# An antibody Fv against an Actinophytocola anti-sigma factor antagonist

The surface this antibody covers is built from helices and the loops beside them, with positively charged arginines lying close to exposed hydrophobic side chains. It belongs to an anti-sigma factor antagonist from Actinophytocola.

Target sequence: MSSGELLTVRKDLRDEALVVHVAGEVDLATTLSLGEELAGVEHTVSPPARIVVDTTDVTFLASAGLSLLMDLHQRCAGAGVELRVVAGNRVVRRTLDLSGLTPILNVVDDMDAALAPA

Starting Fv: VH: QVQLVQSGAEVKKPGASVKLSCKASGFTFTDYDMSWVRQAPGQGLEWMGEIDPEDGETNYAQKFQGRVTITADTSTSTAYMELSSLRSEDTAVYYCARDLLPNTSSSSGPAPGDFDSWGQGTLVTVSS VL: DIQMTQSPSSLSASVGDKVTITCHASQGNSIDFAWYQQKPGKAPKPLIYAASKLQSGVPSRFSGGGSGADYTLTISSLQPEDFATYYCQQVYGYTATFGQGTKVEIK

The predicted pose of the binder on its target:
Amino acid sequence: MSSGELLTVRKDLRDEALVVHVAGEVDLATTLSLGEELAGVEHTVSPPARIVVDTTDVTFLASAGLSLLMDLHQRCAGAGVELRVVAGNRVVRRTLDLSGLTPILNVVDDMDAALAPA
Amino acid sequence: QVQLVQSGAEVKKPGASVKLSCKASGFTFTDYDMSWVRQAPGQGLEWMGEIDPEDGETNYAQKFQGRVTITADTSTSTAYMELSSLRSEDTAVYYCARDLLPNTSSSSGPAPGDFDSWGQGTLVTVSS
Amino acid sequence: DIQMTQSPSSLSASVGDKVTITCHASQGNSIDFAWYQQKPGKAPKPLIYAASKLQSGVPSRFSGGGSGADYTLTISSLQPEDFATYYCQQVYGYTATFGQGTKVEIK
């Protein structure tokens, strides 16, 4: 199994946010790579700018991926930076809902909602 | 109370098609993905596919891709499953089942879930 | 192709016994595991979702656990009405897969 082909990450720095686009499977084989891409992102923007993790193209989200998102949430909270997670696809949304993390992670349905003013 | 009431038993010859219905009541039909699951005599459960009734998008198990068509009629709160090119191995009880969690957002097709309500099942017998 | 293997395929036990059924998935780390009870001639009845959460109306003698690729259903004190076949289910992305079933017979 090629982990390099299972996950792609693209970062898009904007005036209002750093947007991290994640595509593919987030599982044990890919969480190290995703964790490296997310490291320190809470320091790349200053409030009111925010971090947006876009999971629209994620096809599987494992428990290890939930742990990474919670870690990012805690780091953003500690830095005073808002985090929003785009989870408009059913696979990611179900996993977040089942785990109880949807209200904690400021989950929204699309990028328009993610970039909307507070 | 949630109810899923399925159409009656069918007897078919190999090569024919069958279309089963599942009428829903007691909940907002368009808010929940609906799945079809079958069970051959003496065998286990096999997920076939699903539909989001709000927009009609479907997701099929690869084994059935090309033979199964799932549809929904929101005006009658009824889901349908049609299976074509029937073989004796398609003899089974066919169930409709409702997803536990409402589907309130979507930028991609539906996904299977845990099922909290099941229809009574419909026996389809395929024999020559 | 995801495969789900239940153990045992059948068992007999006395009323009051503790029964444990295991389910192994060929692809792990989904948090979305469910358990169903099915009696002859009836539709499956939901028991457990999200590996360990009881469905509404399910008696507390049923419990689920596990993580990764290995999950369990436990009946802490078997009752006569628990005679049934039990199925696990994993949801992995856009695919749902059931185990082959475990038949529980009451002595």

Binder residues carry H: for the heavy chain or L: for the light chain, and target residues have no prefix. Numbering is sequential along each chain. All structures and outcomes here are computed predictions, not laboratory measurements.

At the start, H:D33 forms a salt bridge with R90, while the CDR-H3 loop meets R90 and R94 through both side chains and backbone. The light chain covers L28, F60, V91 and L98. Each trial makes substitutions in the parent, the best design so far, and is compared with it.

## The arginines and the helix at S63

Trial 1 adds H:N103D + H:G109R, which should make binding far weaker. In the parent, H:N103 rests against R90 and H:G109 only grazes it. The variant cannot be placed reliably on the target, so its contacts are unknown. An arginine near R90 could bring repulsion, and losing glycine could strain CDR-H3, but neither substitution can be blamed alone.

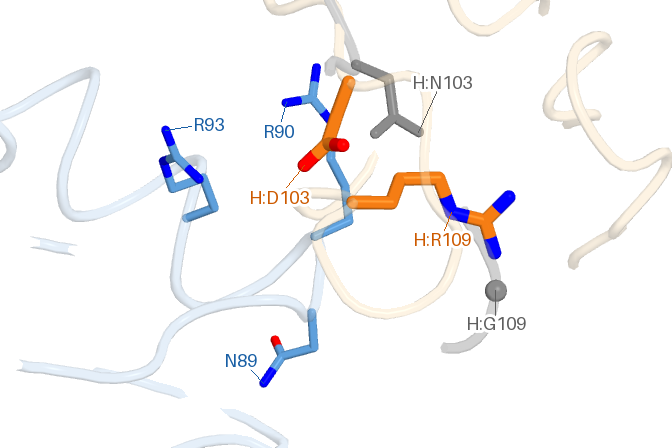
H:N103D + H:G109R laid onto the parent's pose near N89, R90 and R93, with old side chains gray, new ones orange and target residues blue. Here and below, any dashes link polar atoms that lie close in one sampled model; the text counts only contacts that most of the models share.

In trial 2, with L:N29D + L:D32L in CDR-L1, predicted binding goes up. L:N29 simply lies against L28, whereas L:D29 also reaches A62 and S63 and hydrogen-bonds to the backbone of S63 and A64. These residues begin a helix, where free backbone NH groups generally welcome a negative charge. L:L32 keeps the contact with L98, now with a nonpolar side chain, and adds one with R94. Both substitutions pass into the new parent.

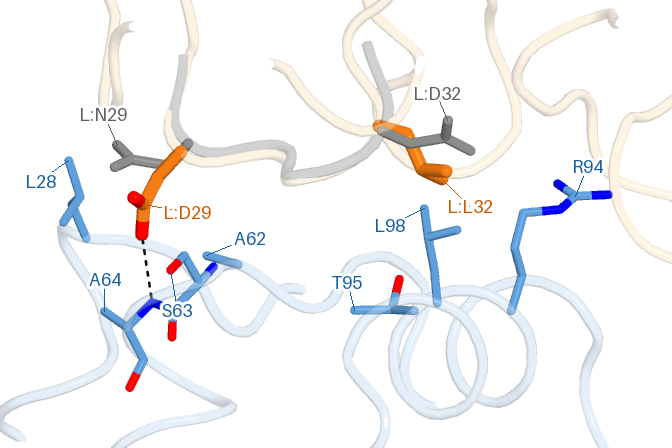
L:N29D + L:D32L beside L28, S63, A64, R94 and L98.

Trial 3 makes the single reversion L:D29N, and the target is predicted to be engaged less well than by the parent. The asparagine loses the hydrogen bonds to S63 and A64, and nearby L:I31 loses its packing against S63, L66 and S99. This isolates a contribution from L:D29, which plausibly anchors the loop and seats its neighbor. The aspartate stays.

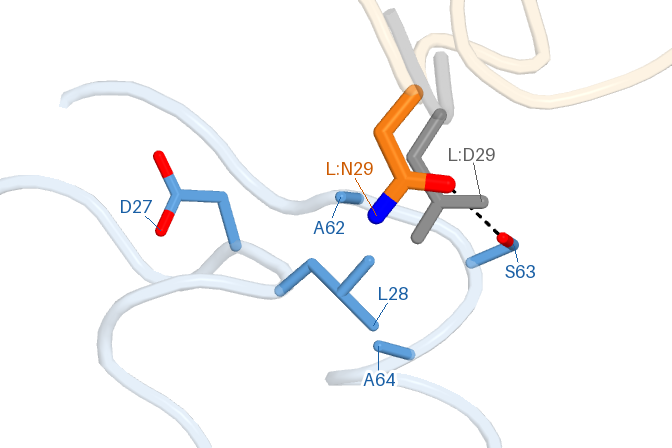
L:D29N with D27, L28, A62, S63 and A64.

## Around F60, R94 and L98

Trial 4, H:G113T + L:Y92S, leaves the Fv a much weaker predicted binder. L:Y92 hydrogen-bonds to E25 and packs against E25 and F60, while the short serine keeps only F60. H:T113 presses on R94, which the glycine hardly reaches, and the backbone hydrogen bonds from H:L101 and H:P102 to R90 disappear. Either the lost tyrosine or a disturbed CDR-H3 could be responsible.

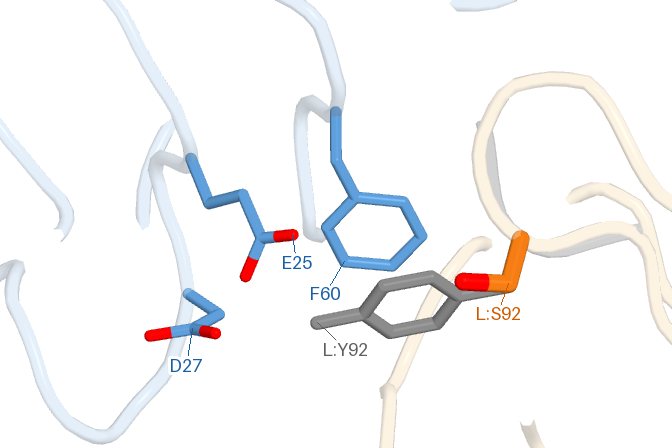
L:Y92S facing E25, D27 and F60.

Trial 5 tries L:L32D + L:A50P, and the computed consequence for complex formation is a large loss. Both positions still touch L98, but L:D32 gives up the contact with R94, and the backbones of H:A111 and H:P112 stop hydrogen-bonding to that arginine. A carboxylate suits a leucine surface poorly, and proline may distort CDR-L2. Their shares of the loss cannot be separated.

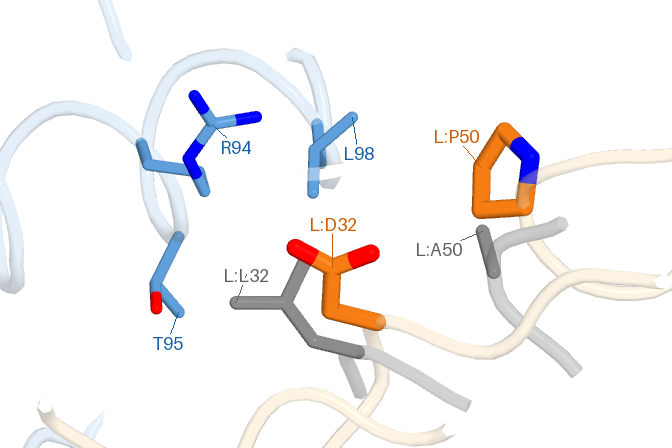
L:L32D + L:A50P next to R94, T95 and L98.

In trial 6, the L:D29N + L:L32F variant's affinity is estimated to be lower than the parent's. The phenylalanine keeps R94 and L98 and adds T95, while the heavy chain's contacts with R90 rearrange. This time L:N29 does hydrogen-bond to S63 and A64, suggesting that neutral hydrogen bonds may not replace the aspartate's charge. Since L:D29N is unfavorable alone, the effect of phenylalanine remains uncertain.

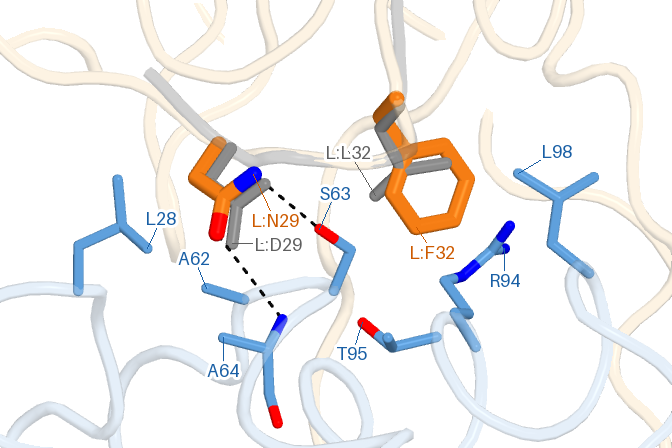
L:D29N + L:L32F with S63, A64, R94, T95 and L98.

Adding H:D114N + L:A51G in trial 7 is expected to weaken binding greatly. Neither original residue holds a steady contact with the target, and the variant has no dependable bound structure, so contacts do not explain the result. These positions may support the shapes of CDR-H3 and CDR-L2 from behind.

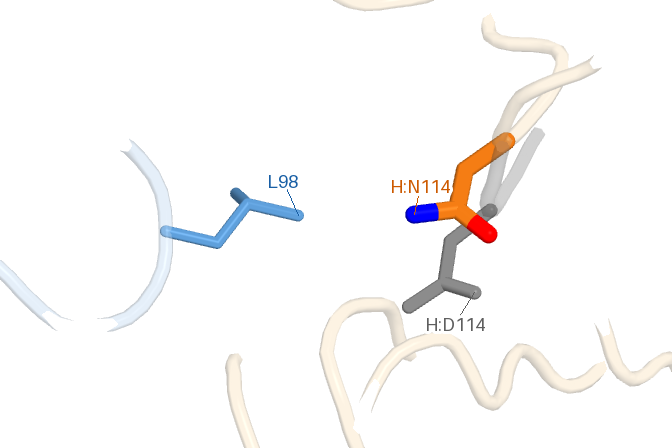
H:D114N, shown with L98 of the target.

## CDR-H3 against R90 and R94

With H:N103R + H:G113N in trial 8, modelled binding falls sharply. H:R103 still lies against R90, but now brings a positive charge close to it. H:N113 packs against R94, while L:L32 loses that contact and H:L101 and H:P102 lose their backbone hydrogen bonds to R90. Repulsion is a likely cost. Crowding may be another, since both variants that replace H:G113 fare badly, though neither changes it alone.

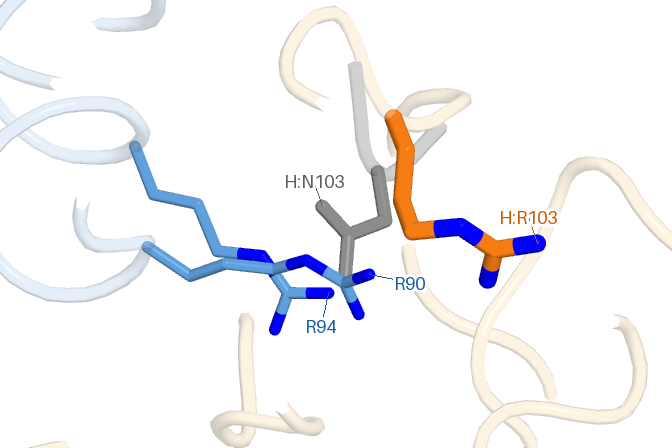
H:N103R beside R90 and R94.

With H:N103E + L:D29N in place in trial 9, the target is predicted to be held less well than by the parent. H:E103 adds a salt bridge to the existing contact with R90. L:N29 keeps its backbone pairing with S63 but loses the side-chain hydrogen bonds to the S63 and A64 backbone. Whatever the salt bridge offers, it appears not to offset losing L:D29.

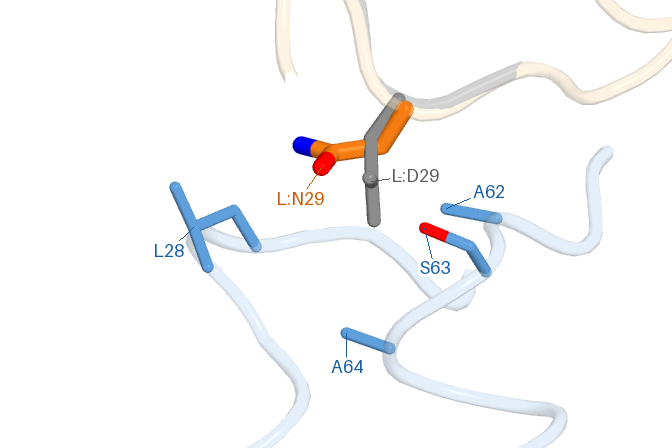
L:D29N near L28, A62, S63 and A64.

Trial 10, H:D99T, leaves the Fv a stronger predicted binder and becomes the parent. The aspartate's salt bridges with R90 and R94 give way to threonine packing against R94. Meanwhile H:D52 forms a salt bridge with R90, H:N103 hydrogen-bonds to R94, and the H:S107 backbone bonds to R90. A small neutral residue may let the arginines settle among better-placed partners.

Some hydrogen bonds are lost too: that from H:S107 to G88, and those from H:L101 and H:P102 to R90. Losing the latter therefore need not explain trials 4 and 8.

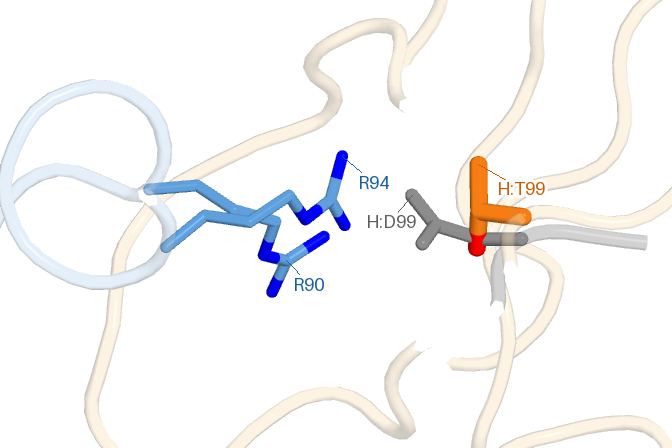
H:D99T with R90 and R94.

## CDR-L3 and the length of CDR-H3

For H:L101I + L:G93S in trial 11, the predicted consequence is a large loss of binding. H:I101 keeps L98 and adds R94, and L:S93 hydrogen-bonds to E25, whereas the glycine only skims T59, F60 and V91. Farther away, H:S106 no longer packs against D109, nor H:S107 against R93. The local gains may come at the expense of the overall fit.

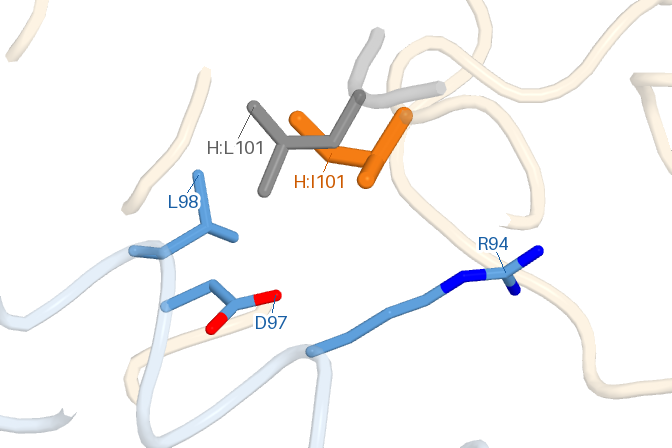
H:L101I alongside R94, D97 and L98.

In trial 12, the L:G93D variant's estimated affinity is far below the parent's. The aspartate only brushes T59. L:Q27 picks up E25 and F60, and H:L101 picks up D97, but H:S106 and H:S107 lose contacts with D109, R90 and R93. This single substitution shows that the position matters despite little direct contact. Glycine may permit a CDR-L3 shape that seats the whole Fv.

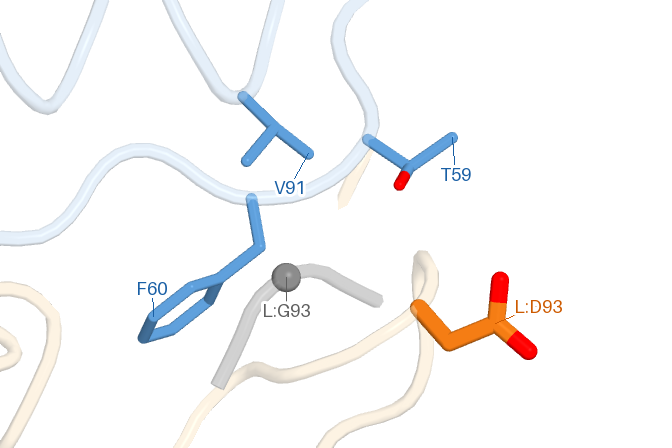
L:G93D near T59, F60 and V91.

Trial 13 introduces H:T99P, which should make binding much weaker. Proline scarcely reaches R94, where threonine packs. H:S106 also lets go of D109, and H:S107 loses its backbone hydrogen bond to R90. Removing the original charge is evidently not enough: proline restricts the backbone and lacks an NH group, so it may redirect CDR-H3 from its base.

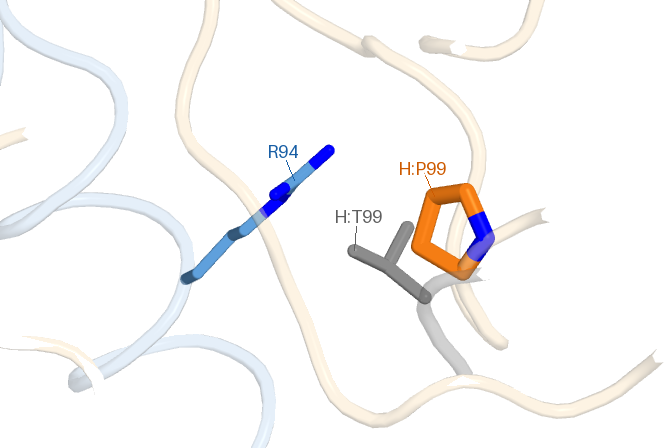
H:T99P beside R94.

With H:T104I + L:G93A in trial 14, predicted binding drops steeply. H:T104 lightly touches R90, R93 and D97, whereas isoleucine makes no lasting contact. L:A93 just grazes T59. As in trial 12, L:Q27 gains E25 and F60 while H:S106 and H:S107 lose contacts. The resemblance suggests that even a methyl group is unwelcome in place of L:G93, although H:T104I may contribute.

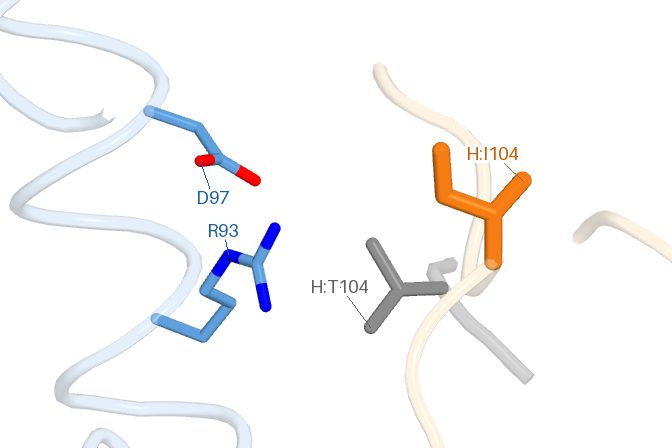
H:T104I with R93 and D97.

With H:L101F + H:S107G in place in trial 15, the target is expected to be engaged far worse than by the parent. In the parent, H:L101 rests on L98, and H:S107 hydrogen-bonds to R90 and packs against R93. No trustworthy placement emerges for the variant. Phenylalanine may be too bulky, and glycine removes a hydroxyl and may loosen the loop, but both explanations are conjecture.

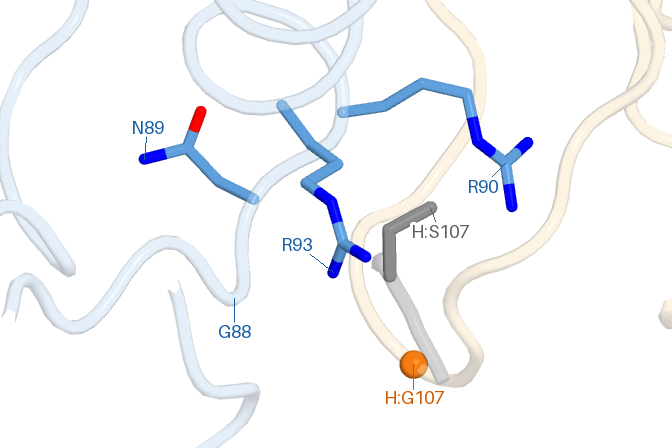
H:S107G laid onto the parent's pose near G88, N89, R90 and R93.

Trial 16, L:Y94S, leaves a much weaker binder in the prediction. The tyrosine lies against T59 and V91, while serine keeps no steady contact. Packing of L:L32 against L98 and of H:S107 against R93 also disappears. The aromatic ring probably fills a space that serine cannot span, and the parent is retained.

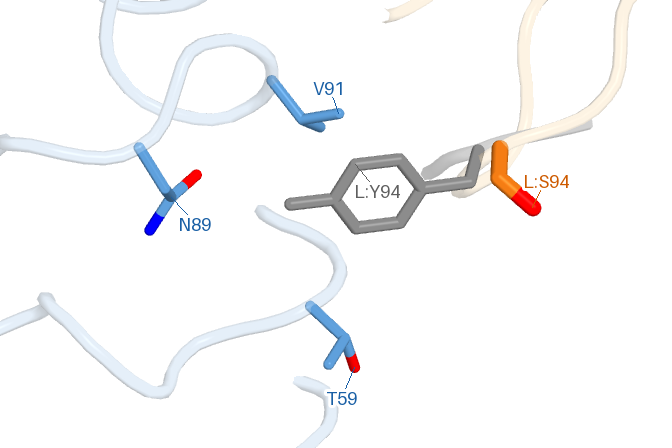
L:Y94S facing T59, N89 and V91.

## The interface as a whole

The best design is the one from trial 10, carrying L:N29D + L:D32L + H:D99T. It is predicted to bind far better than the starting Fv, and its interface is modelled with confidence.

Final Fv: VH: QVQLVQSGAEVKKPGASVKLSCKASGFTFTDYDMSWVRQAPGQGLEWMGEIDPEDGETNYAQKFQGRVTITADTSTSTAYMELSSLRSEDTAVYYCARTLLPNTSSSSGPAPGDFDSWGQGTLVTVSS VL: DIQMTQSPSSLSASVGDKVTITCHASQGDSILFAWYQQKPGKAPKPLIYAASKLQSGVPSRFSGGGSGADYTLTISSLQPEDFATYYCQQVYGYTATFGQGTKVEIK

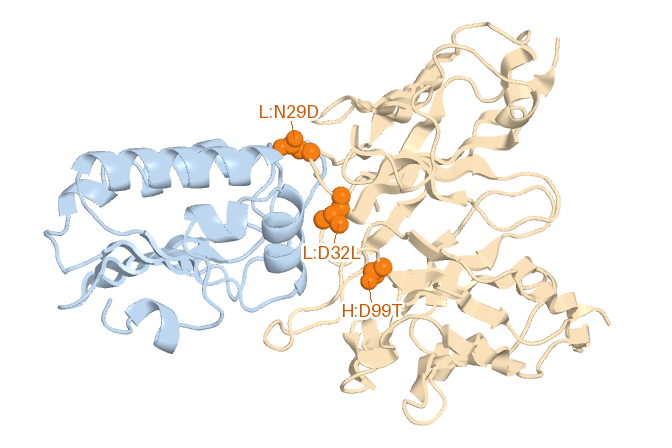
The final complex, with the target pale blue, the binder pale orange and the side chains of L:N29D + L:D32L + H:D99T as orange spheres.

The predictions favor a carboxylate at the start of the S63 helix, supplied by L:D29, and a small neutral side chain against R94, supplied by H:T99. Single substitutions support both. In the favored design, the arginines find their acidic partners in H:D33 and H:D52, while CDR-H3 offers backbone groups and small polar side chains at H:N103, H:S106, H:S107 and H:S108.

Around L98, the favored surface is largely nonpolar, made of L:I31, L:L32, L:Y49, L:A50 and H:L101, although the leucine at L:L32 is never tested alone. Tyrosines suit the neighboring patch, with L:Y94 on T59 and V91 and, on less direct evidence, L:Y92 on E25 and F60.

The predictions argue against asparagine at L:D29, proline at H:T99, serine at L:Y94 and replacing L:G93. Paired substitutions also suggest avoiding positive charge near R90, larger residues at H:G113, and changes to H:D114 and L:A51, which may help hold the contacting loops in shape.